# Tuning a minibinder against a Haloferax output domain

The starting design is a 91-residue minibinder with four helices and a short strand. Its target is a halobacterial output domain-containing protein from Haloferax, possibly a single domain of it, and how the design sits there is uncertain. All structures and effects on binding come from computation, not experiment.

Target sequence: MMAQTNDWKDSRVTYDESTGSYRVDRDSSELLSTNVVLSIAAIEGVRPTQLPPLAQTIDPDALETVFGCSEDAILSFSYAGYRVTLDALGSIEVVPIGDSRPLQ

Starting design: SKEDEKAKLAAFLMRVLVQLEKIYKKEGDKENLKFVREMKKELKEIGKKNPKIKKAIDEVLDKSEKGEEGPPIEIHFDAKGYKLLFKVLEN

Predicted starting complex, target first:
Amino acid sequence: MMAQTNDWKDSRVTYDESTGSYRVDRDSSELLSTNVVLSIAAIEGVRPTQLPPLAQTIDPDALETVFGCSEDAILSFSYAGYRVTLDALGSIEVVPIGDSRPLQ
Amino acid sequence: SKEDEKAKLAAFLMRVLVQLEKIYKKEGDKENLKFVREMKKELKEIGKKNPKIKKAIDEVLDKSEKGEEGPPIEIHFDAKGYKLLFKVLEN
């Protein structure tokens, strides 16, 4: 089937060619920050440890606290060459930043 | 530690507020600009009571004045959301 795909990618990441974006089905048993890192690792086909630490972009504990306090929060930030948008309903959308990424 | 985590949350919130202030100012969105400035004021008042939070906030404000902001962050939630987060900082 998908030779390079880990279990996480097959079950939770859907690519929309018309928009060039990935929609991620959040695993609610894991932290939001974990979902972000794992989804991008799956999209890149790498181990999560090969990605930049998320904390260099956004404090993972602050991220969890914000969504724990709000039912309407929408948060967007750039990480690992992607624009990540999170909402309080559990939606995670991942969009490649530009077509000029040299390593992809 | 709890104090370190409060300082990180406060820095995160101030970074968001500073970036939103710049956006709303450029767009001429007076109502949201006023709201953001009120939230910044409340966060600064919390900092006056907590030196670690004050240091974290001041570092964010200093970087913003120098144009040394981090990657853009956009967040949208209402006054209730900010007030709950401020309670976390004050606890």

Each step makes one mutation in the current lead, the best design so far. Residues belong to the binder unless assigned to the target.

## The helices

Step 1 puts asparagine in place of Leu85, in the fourth helix, and our model estimates that binding diminishes. Neither version has a reliable placement on the target, so contacts cannot explain the cost of this polar side chain.

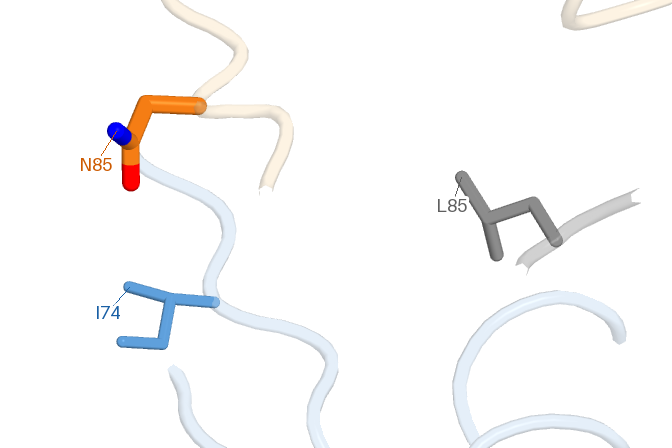
Asparagine (orange) in place of Leu85 (gray), with target Ile74 (blue) and the old binder laid onto the new pose. These views use one predicted model apiece and draw its polar contacts as dashes; the text follows the consensus of the predictions, so the two can differ.

In step 2, with tyrosine in place of Phe12 in the first helix, predicted affinity comes out behind the current lead. The ring gains a hydroxyl, but its surroundings are too uncertain to interpret.

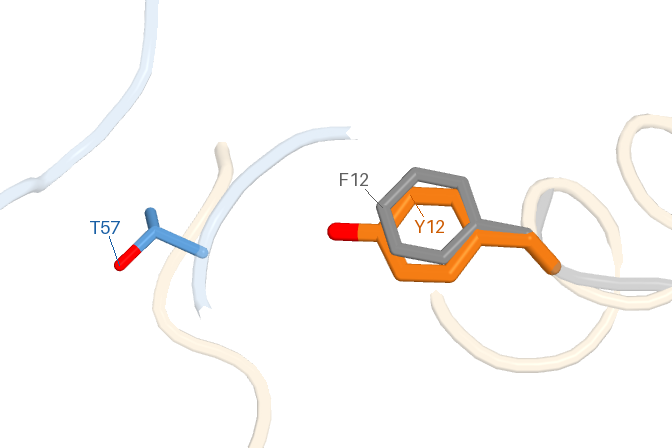
Tyrosine in place of Phe12, with target Thr57 and the old binder laid onto the new pose.

The step 3 binder, bearing isoleucine in place of Lys8, is expected to engage the target about as tightly as the current lead. This variant can be placed, with Ile8 on the first helix resting against target Asp59 and Ala62. That brings no clear advantage, so lysine stays.

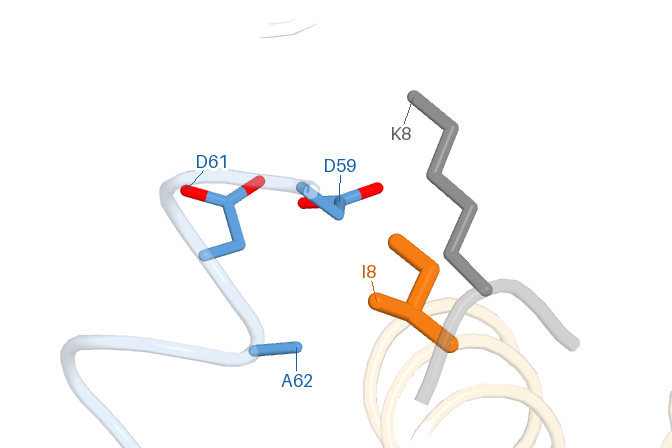
Isoleucine in place of Lys8, with target Asp59, Asp61 and Ala62.

For step 4, the model estimates that asparagine in place of Leu9 weakens binding. The first helix gives up a hydrophobic side chain, but without a dependable pose the cause remains open.

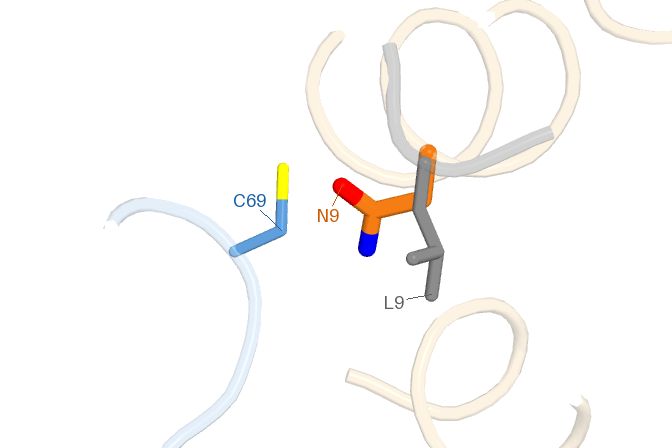
Asparagine in place of Leu9, with target Cys69 and the old binder laid onto the new pose.

With tyrosine in place of Lys8 in step 5, computed affinity falls behind the current lead. A flexible, positive side chain becomes a bulky ring, and no trustworthy contacts emerge to explain the loss.

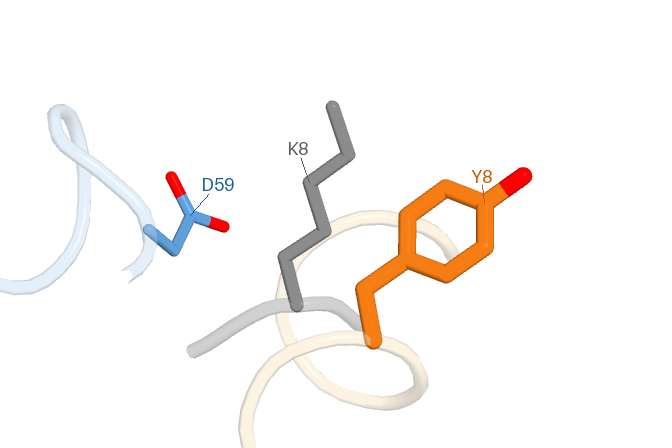
Tyrosine in place of Lys8, with target Asp59.

Bearing lysine in place of Glu38, the step 6 binder is predicted to hold about as tightly as the current lead. The reversed charge on the second helix finds no lasting partner on the target, and the starting design remains the lead.

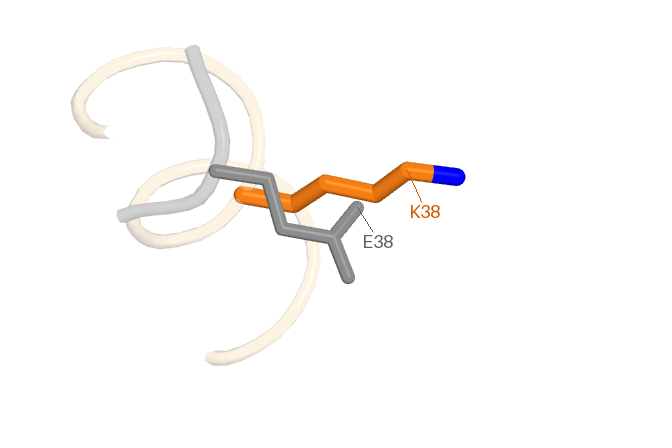
Lysine in place of Glu38, with no target residue close enough to draw.

Step 7 puts leucine in place of Arg15, and our model estimates that binding improves. The binder now has a defined pose, yet Leu15, on the first helix, makes no consistent contact with the target. Although contacts leave the gain unexplained, Leu15 is carried forward.

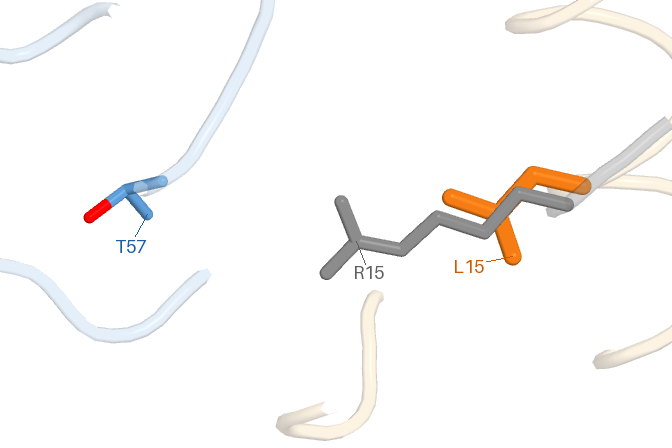
Leucine in place of Arg15, with target Thr57.

## The loop after the strand and the first helix

In step 8, with methionine in place of Phe77, predicted affinity comes out far ahead of the current lead. Phenylalanine in this loop lies against target Val66 and Ala73, whereas methionine meets target Ser70 and Ala73. Elsewhere, Leu9 now reaches target Ala62, and Ile73 reaches target Ile58 and Phe77. A slim, flexible side chain may let the whole binder settle in a way the rigid ring does not. Met77 joins the lead.

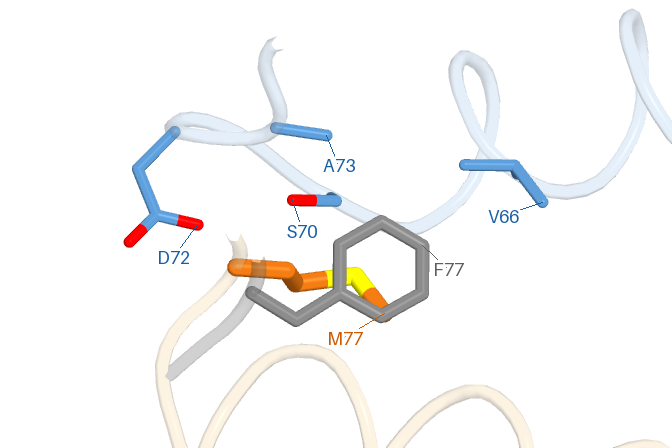
Methionine in place of Phe77, with target Val66, Ser70, Asp72 and Ala73.

Step 9 tries tyrosine in place of Phe12 on this new lead, and the variant is modelled to bind far less tightly. Phenylalanine nestles among target Ile58, Ala62, Val66 and Leu75, all nonpolar. Tyrosine keeps the first two and loses the others, instead touching target Asp59 and hydrogen bonding to its backbone.

Val88 picks up target Thr65, but Leu9 loses it, and Ile73 parts from target Ile58 and Phe77. Satisfying the hydroxyl probably draws the ring off its hydrophobic patch, showing how a new hydrogen bond can cost more than it returns. Phe12 stays.

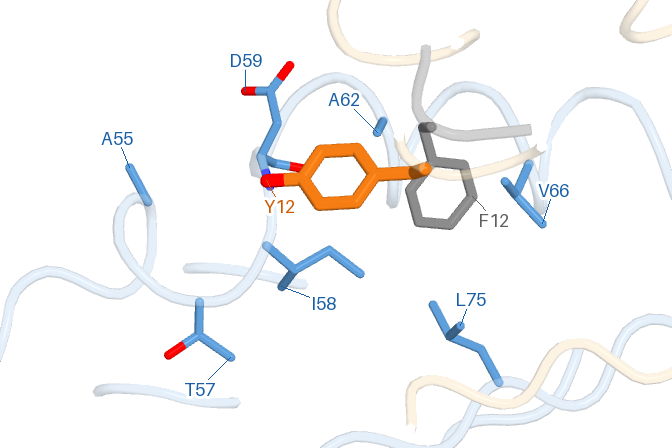
Tyrosine in place of Phe12, with target residues including Ile58, Asp59, Ala62, Val66 and Leu75.

Step 10 restores arginine in place of Leu15, and the model estimates essentially unchanged binding. Arginine only grazes target Thr57, while Ile73 loses target Phe77. Leucine's earlier advantage thus seems to depend on the rest of the design, though the lead retains it.

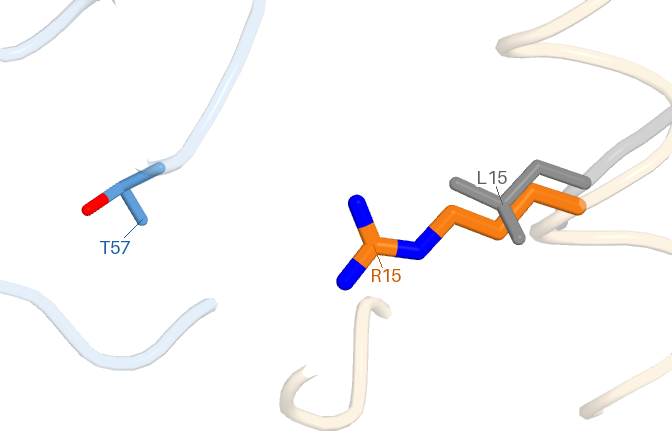
Arginine in place of Leu15, with target Thr57.

## The third helix and the strand

With glutamate in place of Asp58 in step 11, computed affinity comes out even with the current lead. Neither acid on the third helix steadily touches the target, so the extra length probably has nothing to act on. Asp58 stays.

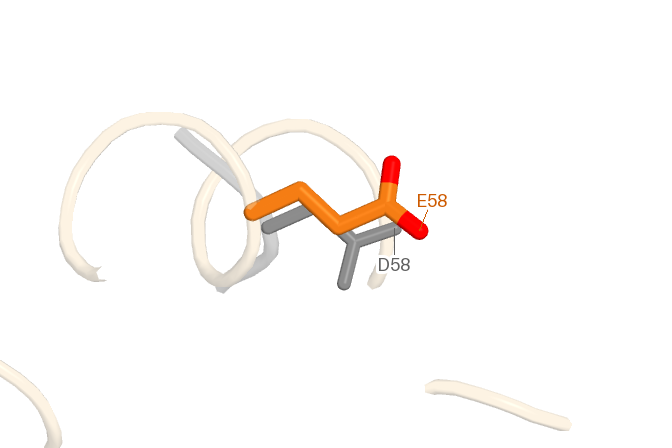
Glutamate in place of Asp58, with no target residue close enough to draw.

The step 12 binder, with valine in place of His76, is expected to bind about as tightly as the current lead. Both residues hydrogen bond to target Ile74 backbone to backbone, a pairing that needs no side-chain atoms, which likely explains the tolerance. Leu9 loses touch with target Thr65 at no evident cost, and His76 is kept.

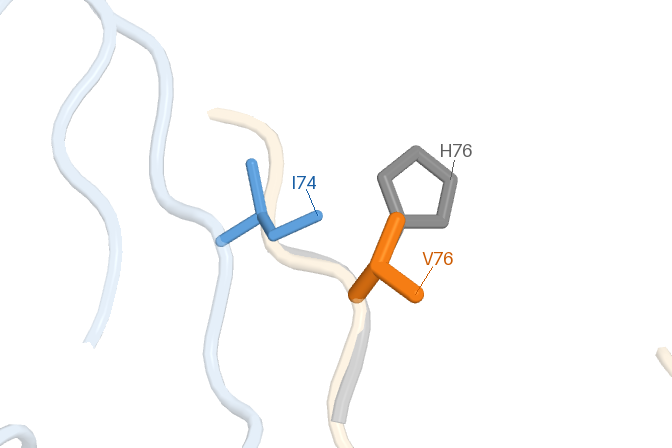
Valine in place of His76, with target Ile74.

## The faces of the first and fourth helices

For step 13, our model estimates that arginine in place of Lys8 boosts binding. Lysine simply rests against target Asp59. Arginine keeps that contact and forms salt bridges with target Asp59 and Asp61. Since both side chains are positive, the gain plausibly comes from the reach and breadth of arginine's guanidinium group. The isoleucine and tyrosine tried earlier have no charge to offer these acids. Arg8 is carried forward.

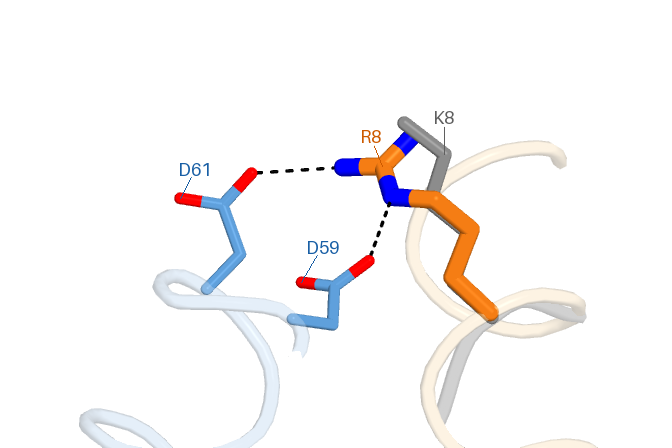
Arginine in place of Lys8, with target Asp59 and Asp61.

In step 14, with lysine in place of Leu84, predicted affinity is level with the current lead. Either side chain leans from the fourth helix onto target Cys69, with lysine's carbon chain perhaps standing in for leucine. Leu84 remains.

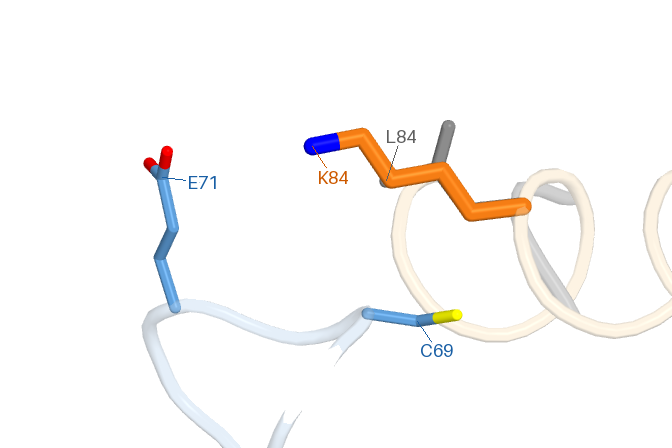
Lysine in place of Leu84, with target Cys69 and Glu71.

## From the strand to the fourth helix

Bearing asparagine in place of Met77, the step 15 binder is predicted to engage far less tightly than the current lead. Asparagine only brushes target Ser70 and Ala73, and neighbouring Asp78 loses both its packing and its backbone hydrogen bond with target Asp72. Taken with step 8, this suggests that the loop needs nonpolar reach without a ring's bulk, so Met77 stays.

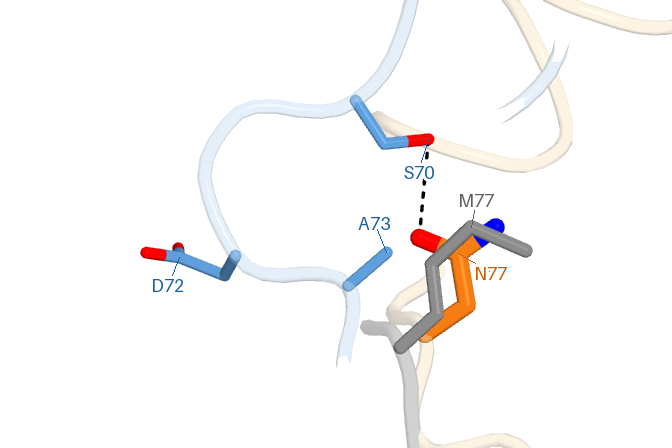
Asparagine in place of Met77, with target Ser70, Asp72 and Ala73.

Step 16 puts lysine in place of Asp78, and the model estimates no real change in binding. The mutation removes a negative charge close to target Asp72 and preserves the packing and backbone hydrogen bond there. No salt bridge appears, however, and Met77 loses target Ser70. Any relief from repulsion may be small or offset, and the lead keeps Asp78.

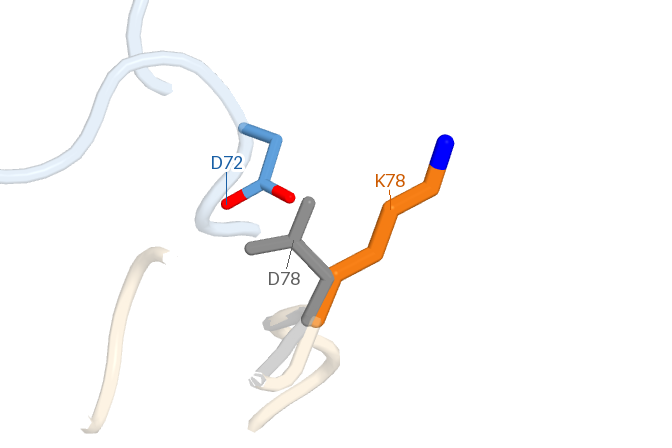
Lysine in place of Asp78, with target Asp72.

With serine in place of Leu85 in step 17, computed affinity falls far behind the current lead. Leucine covers Thr65, Val66 and Cys69 on a target helix, while the serine variant can no longer be placed reliably. Asparagine also fares worse here in step 1, so Leu85, which is retained, looks like a hydrophobic anchor.

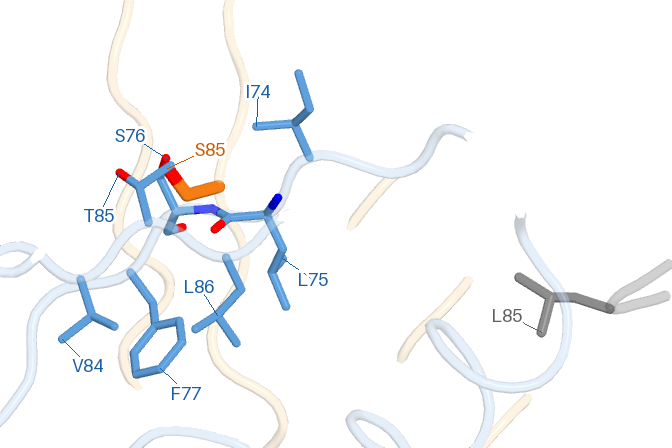
Serine in place of Leu85, with the variant laid onto the earlier pose and target residues including Ile74, Leu75, Ser76 and Phe77.

The step 18 binder, with leucine in place of Ile75, is modelled to hold more tightly than the current lead. Isoleucine on the strand touches target Leu75, and leucine reaches target Val66 as well, although Ile73 loses target Ile58. Moving the branch one carbon outward seems to fit this hydrophobic surface better. The mutation joins the lead.

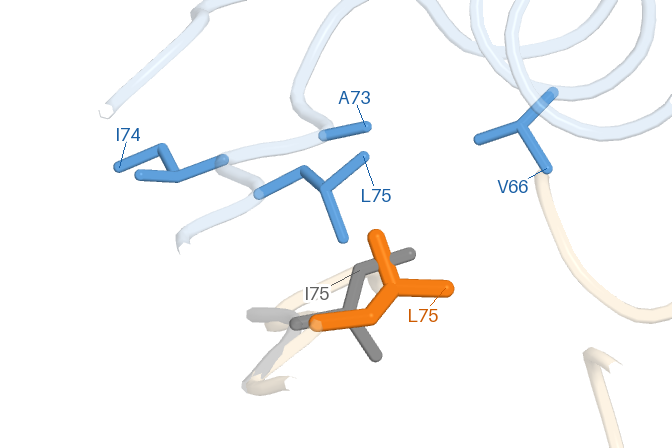
Leucine in place of Ile75, with target Val66, Ala73, Ile74 and Leu75.

For step 19, our model estimates that serine in place of Asp78 leaves binding about the same. Serine keeps the backbone hydrogen bond to target Asp72 and trades the packing and like-charge contact for another hydrogen bond. Meanwhile, binder Leu75 loses target Val66, possibly cancelling any benefit. Asp78 stays.

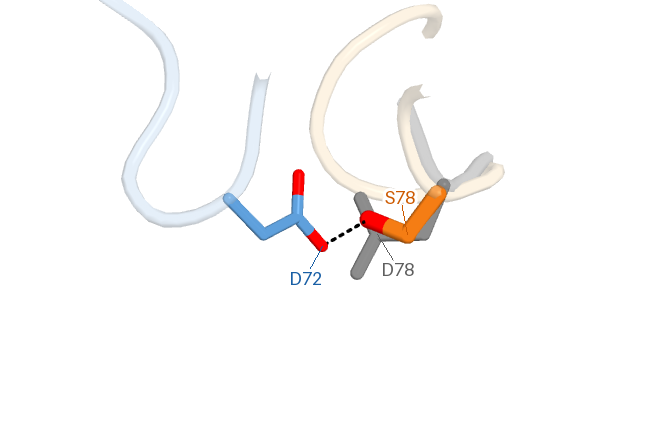
Serine in place of Asp78, with target Asp72.

## The whole interface

The best design overall carries arginine in place of Lys8, leucine in place of Arg15, leucine in place of Ile75 and methionine in place of Phe77. It is predicted to bind far better than the start, with a confidently modelled interface.

Final design: SKEDEKARLAAFLMLVLVQLEKIYKKEGDKENLKFVREMKKELKEIGKKNPKIKKAIDEVLDKSEKGEEGPPIELHMDAKGYKLLFKVLEN

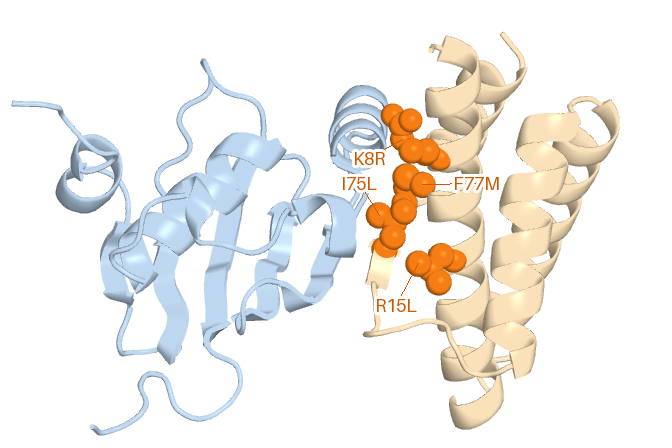
The final complex, with the target pale blue, the binder pale orange and side chains that differ from the start as orange spheres.

The predictions favor a binder that covers the target's hydrophobic surface with well-fitted nonpolar side chains. Phenylalanine suits position 12, against target Ile58, Ala62, Val66 and Leu75. Leucine suits position 85, against target Thr65, Val66 and Cys69, and position 75, against target Val66 and Leu75. Flexible methionine suits position 77, beside target Ser70 and Ala73. Binder Leu9, Ile73 and Leu84 add further packing.

Around this centre, the predictions favor arginine at position 8 to bridge target Asp59 and Asp61. Backbone hydrogen bonds link binder Pro72, Glu74, His76 and Asp78 to target Arg83, Ser76, Ile74 and Asp72, respectively. The mutations tried at binder positions 38, 58, 76, 78 and 84 make little predicted difference. What the predictions warn against is tyrosine at 8 or 12, a bulky ring or short amide at 77, and a small polar side chain at 85.